# Fitting a minibinder to an aromatic patch on a deazaflavin-dependent oxidoreductase

The residue that stands out at this site is a phenylalanine on one of the target's helices, where side chains from different parts of the starting binder converge. The target is an actinomycete deazaflavin-dependent oxidoreductase of the nitroreductase family, and the design is a helical minibinder of 69 residues.

Target sequence: MDERIVRNQAVIEEFRANGGVVGGAYEGRDLLLLHHQGARTGASHISPLCYLPAGEALVVVAANGGRPNHPGWYHNLVARPEVEVEVGADRRSATARIAQGTERDALVQRFHQETPFFTRFADAAGREIPVVVIEPR

Starting binder: NDLADEALMERWFDAFLRELDMPDDPNSRRAFRAFFRELRRAGRVRPSARGQRRFLQAFMDYYWDAIFQ

Predicted complex (target, then binder):
């Protein structure tokens, strides 16, 4: 969607100008910039994602704004799990994996605690929302 | 106008919480207030039932798409 693209470019600029801090919808939230490559095209993309820390890992959810399809970045990570992320002023190498079973359930609980409407919204999406664990490499 | 805007914003935030059946959430409250003020400055806040419905839908679309891409 054109609105997401325009918003994301402004977010990336603000993120980099302010050491990873972005206002508006992201006020009080931890944000990373995910560098990922198109699974078919190889084209480089940057997606700003809210995350929860889990030890040294960074946890994100592939909610696609509640839409029924997984977001493009999720498909790209499945195809190319070795990625880079920007966190604060740092750029880090990382490996993405999909949380499964009880680990996924626990992480979903944490997202619900931080964003109380998450579970209701995830149920409305009509699919199981992937939970992605981004581990330092 | 500032007092009326503040009262309207708080009433609409309460409606947002009721629609989602959730308790007060500091992060959502800050995001909601920032969005309200932005749209108010742009002349896009109408203090009517229809205006409220349009605003709350716009905020939910924006907020979810922003924080859970």
């Amino acid at each position: 969607m054109d609105e997401r693209i325009v918003r994301n470019q402004a977010v990336i600029e603000e993120f980099r100008a302010n050491g990873g801090v972005v206002g508006g919808a992201y006020e009080g939230r931890d944000l990373l910039l995910l560098h990922h490559q198109g699974a078919r095209t190889g084209a480089s993309h940057i997606s700003p994602l809210c995350y929860l820390p889990a030890g040294e890992a960074l946890v994100v959810v592939a909610a696609n704004g509640g839409r029924p399809n997984h977001p493009g970045w999720y498909h790209n990570l499945v195809a190319r799990p070795e990625v880079e992320v920007e966190v604060g002023a740092d750029r880090r190498s990382a490996t993405a994996r999909i949380a499964q079973g009880t680990e996924r359930d626990a992480l979903v609980q944490r997202f619900h605690q931080e964003t109380p409407f998450f579970t209701r919204f995830a149920d409305a999406a009509g699919r199981e929302i992937p939970v992605v664990v981004i581990e330092p490499r | 106008n500032d007092l009326a805007d503040e009262a309207l914003m708080e009433r609409w935030f309460d409606a947002f919480l009721r629609e989602l059946d959730m308790p007060d959430d500091p992060n959502s409250r800050r995001a909601f207030r920032a969005f309200f003020r932005e749209l108010r400055r742009a002349g896009r806040v109408r203090p009517s039932a229809r205006g409220q419905r349009r605003f709350l839908q716009a905020f939910m679309d924006y907020y979810w798409d922003a924080i859970f891409q």

That phenylalanine is F117, which forms an aromatic patch with target F118 and F121. The target also offers a loop from G24 to R29, exposed backbone at N64 and G65, and positive charge from R4, R7 and R67. The binder meets these mostly with its third helix and short tail.

All the structures and shifts in binding here come from computation, not measurement. Each round is built on and compared with the baseline, meaning the best design so far, and its changes are discarded unless I say they are kept.

## The third helix and the tail

Round 1. With D61→R/Q69→P in place, the binder is predicted to bind better. D61 has no stable partner, whereas the arginine hydrogen-bonds to the backbone of target G65, despite lying near the positive target R67. Proline gives up the glutamine's bonds to target N8, P48 and W73 but keeps the backbone bond to N64. A stiffer tail may offset those losses, though neither change is tested alone. Both are kept.

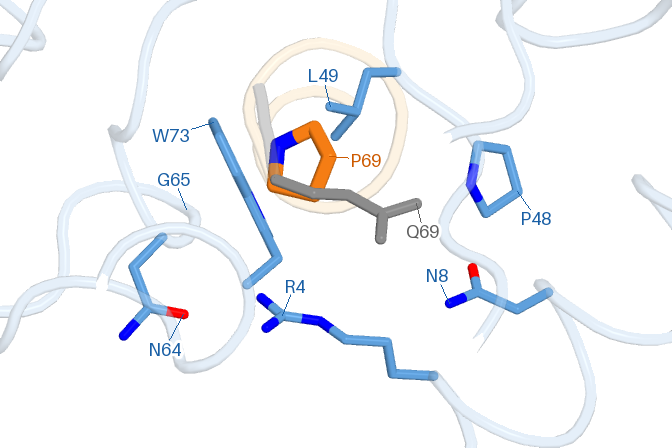
Q69→P near target N8, P48, N64 and W73, with the old side chain gray, the new one orange and target residues blue. Here and below, any dashes link polar atoms that lie close in one sampled model; a bond that most other predictions lack is treated as absent in the text.

Round 2. As a result of Y62→F/P69→F, predicted affinity falls sharply. In the baseline, binder Y62 rests on target A25 and P69 bonds to the backbone of target N64. The variant cannot be placed reliably, so its contacts are unknown. A bulky ring may crowd the end of the tail, but that is only an inference.

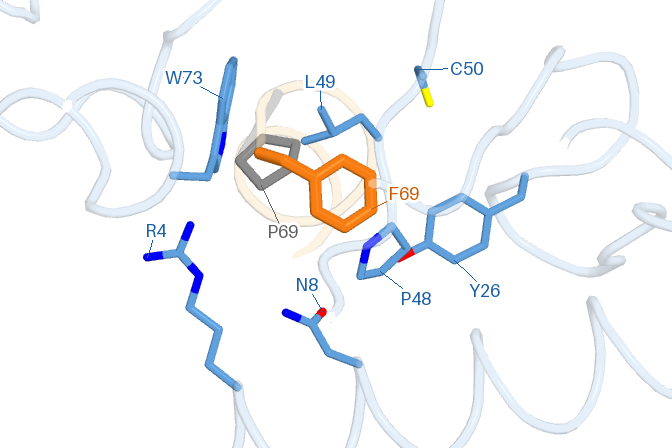
P69→F with target Y26, P48, L49 and W73.

Round 3. R61→E/F68→L makes the design bind far worse in the prediction. Binder F68 normally nestles among target V61, F111, T115, F118 and F121, and the variant finds no dependable position. Leucine may underfill that pocket, and glutamate cannot donate the arginine's hydrogen bond to target G65. The two effects cannot be separated here.

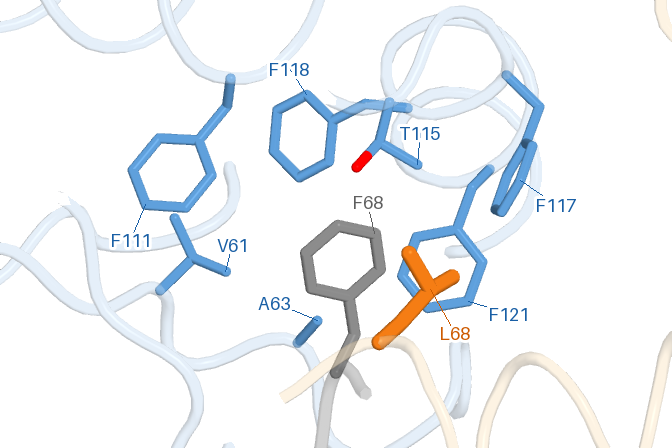
F68→L, with the variant overlaid on the baseline pose, among target V61, F111, F118 and F121.

Round 4. In the presence of Y63→D/D65→F, modelled binding appears greatly diminished. Binder Y63 lies against target A25 and F117 and hydrogen-bonds to R29, while binder D65 forms salt bridges with target R4 and R67. No trustworthy arrangement emerges afterwards. Both changes look mismatched, putting a charge beside a nonpolar surface and a greasy ring beside arginines.

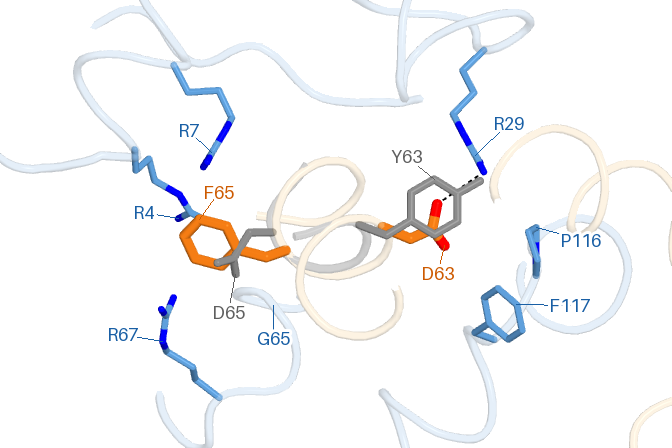
Y63→D and D65→F with target R4, R29, R67 and F117.

## The edges of the site

Round 5. With R30→V/A66→V in place, the binder is expected to bind about the same. V30 still touches target E27 and adds G24. V66 covers target R7, A25 and Y26 but lacks the alanine's backbone bond to Y26. Elsewhere, binder D65 gains a salt bridge to target R7, and binder R61 lets go of target G65. The gains and losses may simply cancel.

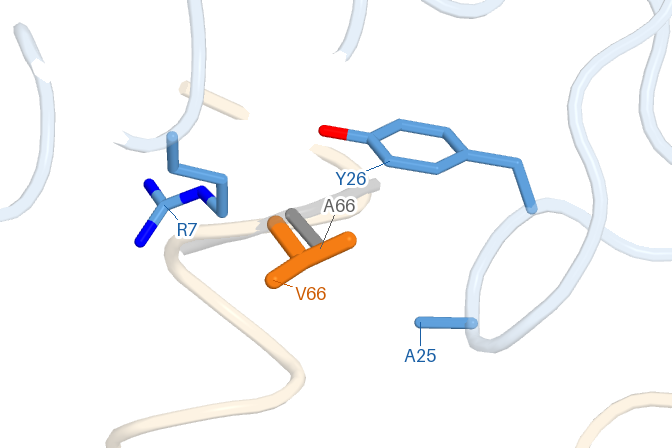
A66→V beside target R7, A25 and Y26.

Round 6. As a result of L20→F/M22→W, predicted affinity is neither clearly gained nor lost. Position 20 trades its packing against target F117 and R120 for a backbone bond to R120. The tryptophan keeps the methionine's contact with F117 and also reaches R120. The larger rings seem just to redistribute contact along this edge.

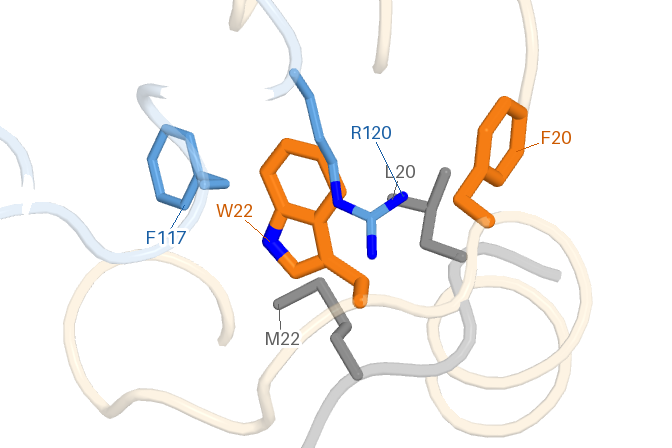
L20→F and M22→W near target F117 and R120, with the old binder overlaid on the new pose.

## The aromatic pocket and its surroundings

Round 7. R61→K/F68→W makes computed binding weaker. Lysine loses the bond to target G65 and only grazes target R67. Tryptophan stays in the pocket and keeps the backbone bonds to target N64 and G65, but misses F121. Binder Y63 also slips off target A25, and binder I67 off target F117, although other residues move onto that ring. This round alone cannot say which change is costly.

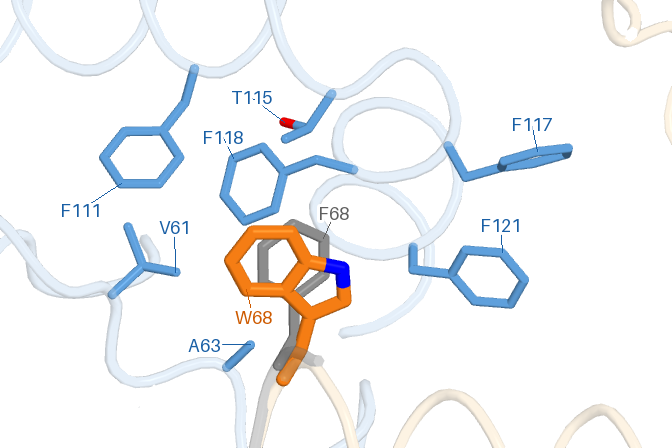
F68→W among target V61, F111, F118 and F121.

Round 8. In the presence of L20→H/F68→W, modelled binding appears essentially unaffected. Histidine swaps the leucine's packing for a backbone bond to target R120. This time W68 retains all the phenylalanine's pocket contacts and adds target F117, which binder Y63 releases. The pocket apparently accepts tryptophan, which points suspicion in round 7 toward the lysine or the combination.

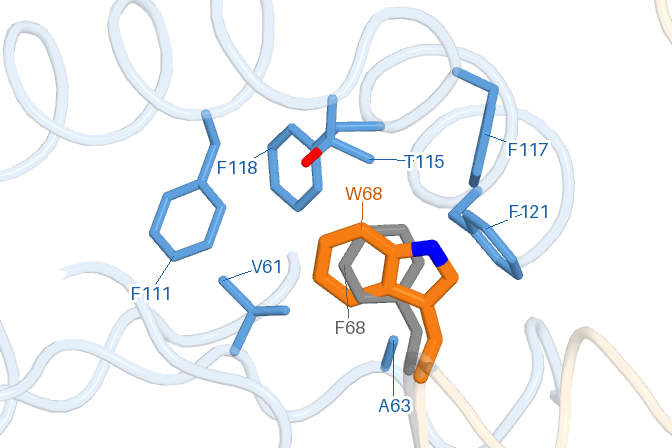
F68→W with target T115, F117, F118 and F121.

Round 9. With R61→T/Y63→D in place, the binder is predicted to bind far worse. It has no reliable placement from which to read new contacts. Threonine is probably too short to reach target G65 as arginine does, and aspartate cannot supply the tyrosine's ring against target A25 and F117. Y63→D has now accompanied two large drops, which implicates it without isolating it.

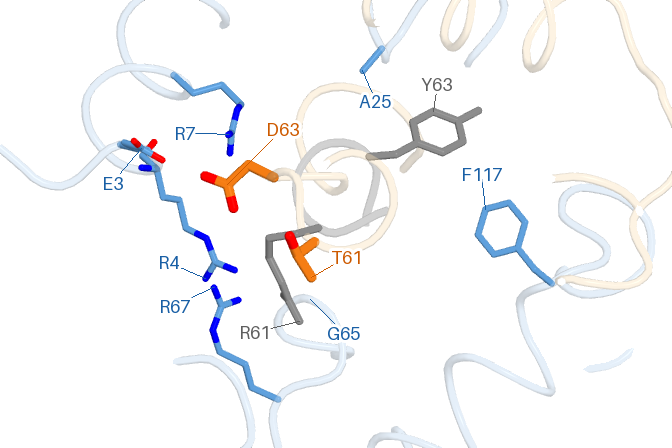
R61→T and Y63→D, with the variant overlaid on the baseline pose, near target A25, G65, R67 and F117.

Round 10. As a result of P23→R/F68→W, expected affinity stays about level. Arginine touches target P116 just as proline does. Tryptophan reproduces the phenylalanine's pocket contacts and its backbone bonds to target N64 and G65. With the same partners on either side of the swap, the larger ring seems to offer nothing extra.

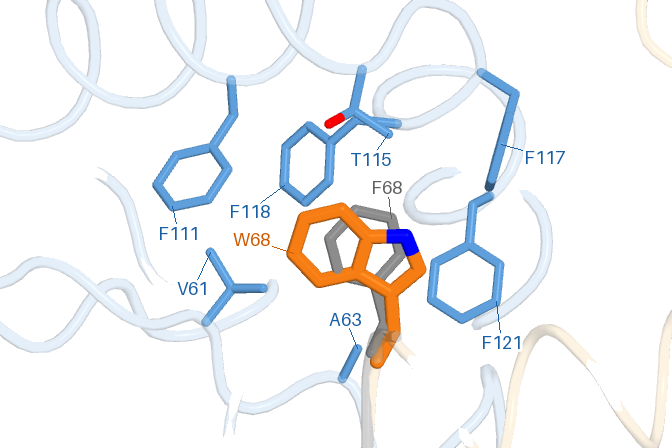
F68→W beside target V61, F111, T115 and F118.

## Between the A25 loop and the F117 helix

Round 11. I67→R/P69→S makes the design bind much the same in the prediction. Isoleucine contacts target R29, C50 and F117. The new arginine hydrogen-bonds to the backbone of target A25 and E27, but puts its charge beside R29, which may cancel the benefit. Serine keeps the backbone bond to target N64 and adds one to W73. Meanwhile binder Y63, D65 and A66 each lose a polar contact.

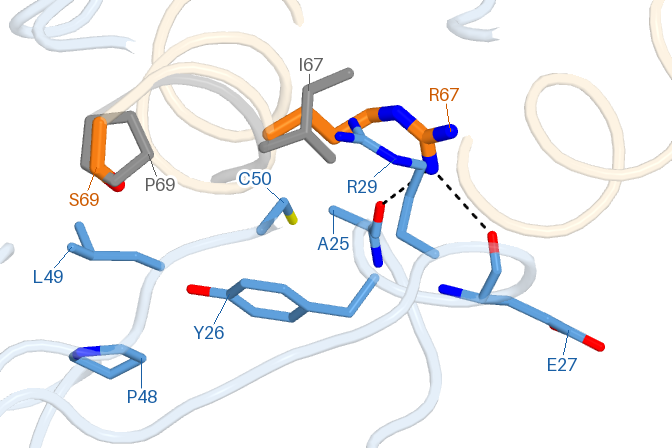
I67→R and P69→S with target A25, E27, R29 and C50.

Round 12. In the presence of W64→G/I67→Q, modelled binding appears enhanced. Glycine only brushes target F121, where the tryptophan was packed. Glutamine hydrogen-bonds to both target R29 and the backbone of A25, so it plausibly suits this polar spot without arginine's repulsion. Binder F16 and S28 now reach target F117, and binder N27 reaches target E27, although binder R61, Y63 and A66 lose hydrogen bonds. Removing the large ring may let the binder settle differently, but the credit belongs to the pair. Both changes join the baseline.

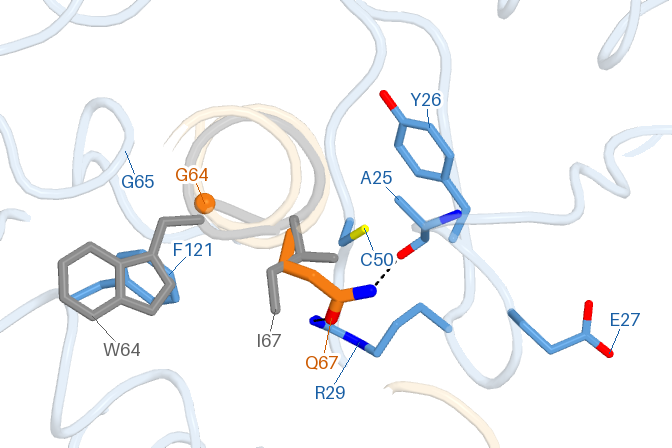
W64→G and I67→Q with target A25, R29, G65 and F121.

Round 13. With L20→E/A34→S in place, the binder is expected to bind about as well as the new baseline. Glutamate forms a salt bridge with target R120 but gives up the leucine's contact with F117. Position 34 has no lasting contact either way. Surface salt bridges often gain little over interactions with water, which may be the case here.

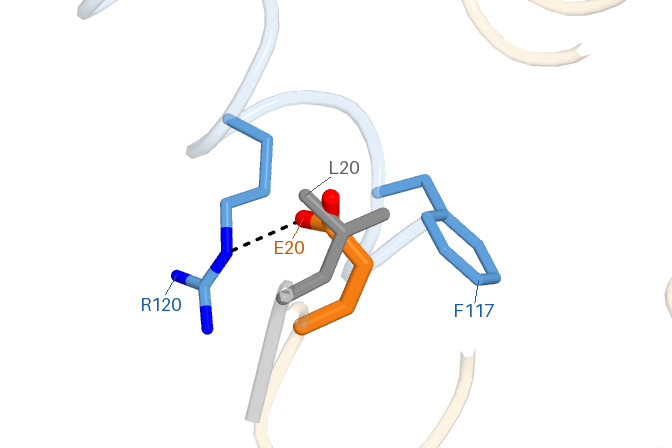
L20→E beside target F117 and R120.

Round 14. As a result of R30→L/M60→L, predicted affinity hardly moves. L30 replaces a salt bridge to target E27 with simple packing, and L60 sits against target F121 as methionine does. Binder Y63 shifts from target A25 toward F121, while binder Y62 bonds to the A25 backbone. The salt bridge looks dispensable.

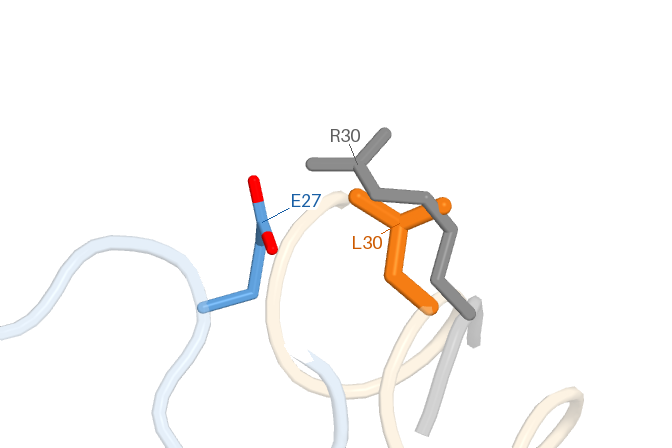
R30→L next to target E27.

## The tail and the second and third helices

Round 15. D21→E/P69→M makes computed binding much weaker. The binder adopts a different pose, and position 21 loses its faint contact with target R120. Proline lies by target L49, with backbone bonds to N64 and W73. Methionine instead enters the pocket at target V61, T115, F118 and F121. A long hydrophobic residue here may compete with binder F68 and pull the tail out of register.

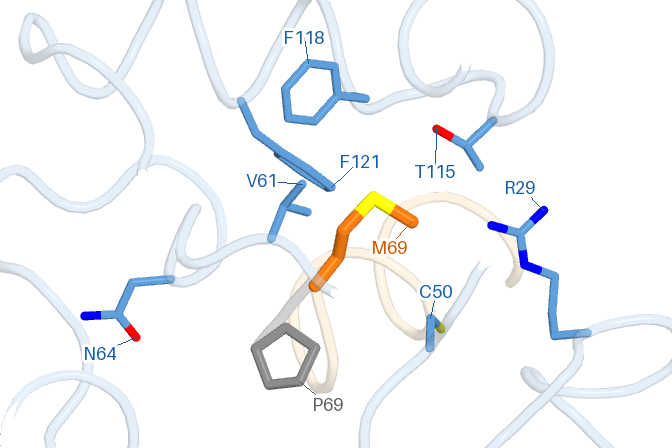
P69→M among target C50, V61, F118 and F121.

Round 16. In the presence of A31→R/F35→E, modelled binding appears severely diminished. Alanine touches target A25 and phenylalanine skims target R7, while neither replacement holds a contact. Binder L20, M22 and N27 lose interactions too. These modest contacts don't explain so large a drop. The new charges might disturb how the second helix packs within the binder.

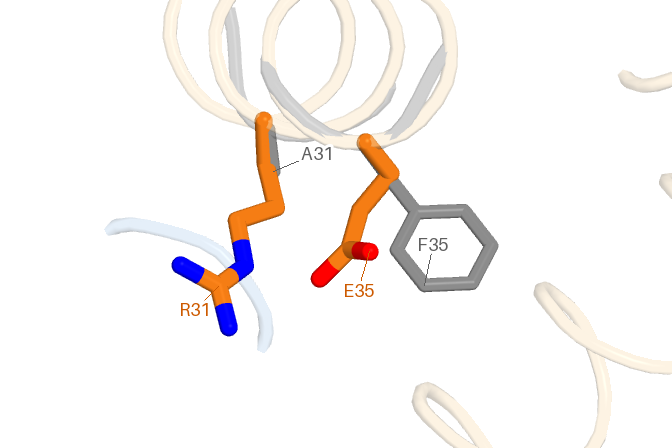
A31→R and F35→E, with the old binder overlaid on the new pose and no target residue near enough to draw.

Round 17. With P26→R/M60→L in place, the binder is predicted to bind about the same. Neither residue at position 26 steadily engages the target, and leucine again takes over the methionine's contact with target F121. Binder L20 loses its backbone bond to target R120, and binder D65 its salt bridge to target R4, at no evident net cost.

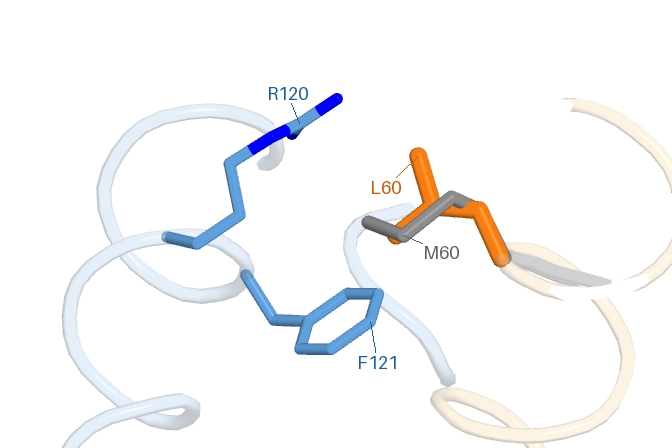
M60→L near target R120 and F121.

Round 18. As a result of Y63→E/F68→M, much of the predicted affinity is lost. In the baseline, Y63 covers target A25 and F117, and F68 sits against target T115, F117, F118 and F121. Without the two rings, no convincing complex forms. As in rounds 3, 4 and 9, acidic or aliphatic replacements seem poor partners for the aromatic patch.

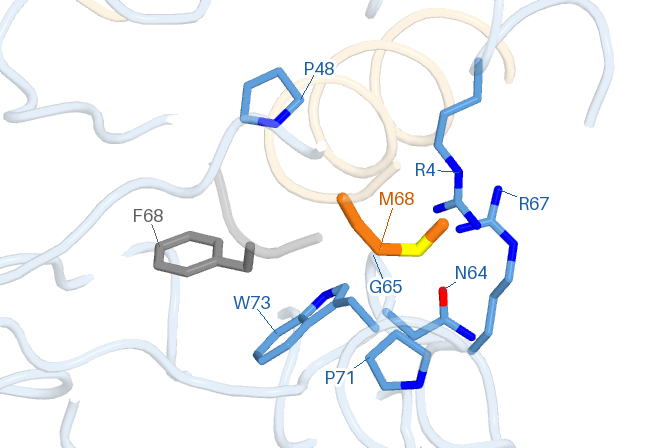
F68→M, with the variant overlaid on the baseline pose, near target N64, G65, R67 and W73.

Round 19. R30→A/Y62→F makes the design bind better in the prediction. Alanine exchanges the salt bridge to target E27 for packing, and phenylalanine keeps the tyrosine's contacts with target R7 and A25. Binder N27 now hydrogen-bonds to the backbone of target A25 and E27 and leans on R29, while binder Y63 leaves A25. Trimming the side chains may let the second helix fit this loop more closely, though neither change is isolated. Both are kept. The result also suggests that P69→F was the problem in round 2.

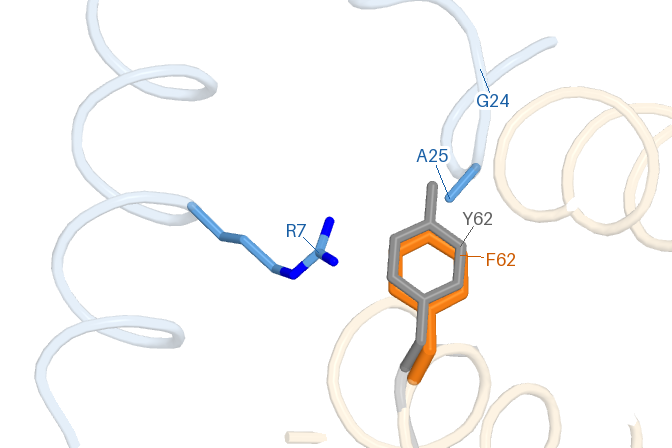
Y62→F beside target R7, G24 and A25.

## What this target wants from a binder

The best design overall carries R30→A/D61→R/Y62→F/W64→G/I67→Q/Q69→P. It is predicted to bind far better than the start, and its interface is modelled with confidence.

Final binder: NDLADEALMERWFDAFLRELDMPDDPNSRAAFRAFFRELRRAGRVRPSARGQRRFLQAFMRFYGDAQFP

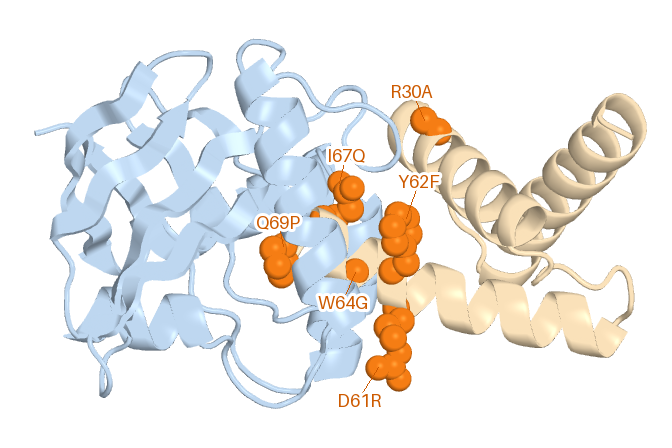
The whole final complex, with the target pale blue, the binder pale orange and side chains that differ from the start as orange spheres.

The predictions favor aromatic rings at binder positions 63 and 68. Y63 covers target F117 and F121, while F68 fills the pocket and pairs its backbone with target N64 and G65. Tryptophan can fit at 68, but shows no advantage.

Toward the target's A25 loop, they favor neutral hydrogen-bonding side chains at binder 27 and 67, phenylalanine at 62, and small residues at 30 and 31, although 30 tolerates larger ones. Binder D65 and E38 supply acids for the target's arginines. Arginine at 61, glycine at 64 and proline at 69 belong to favored pairs, so their separate contributions are unknown. Binder positions 20, 22, 23, 26, 34, 60 and 66 accept the replacements tried.

The predictions argue against acids at 63, aliphatic residues at 68, large hydrophobic residues at 69, losing the acid at 65, and charging 31 and 35 together. Every variant that replaces binder R61 also fares worse. Each of these warnings rests on paired changes, so trust most those that recur with different partners.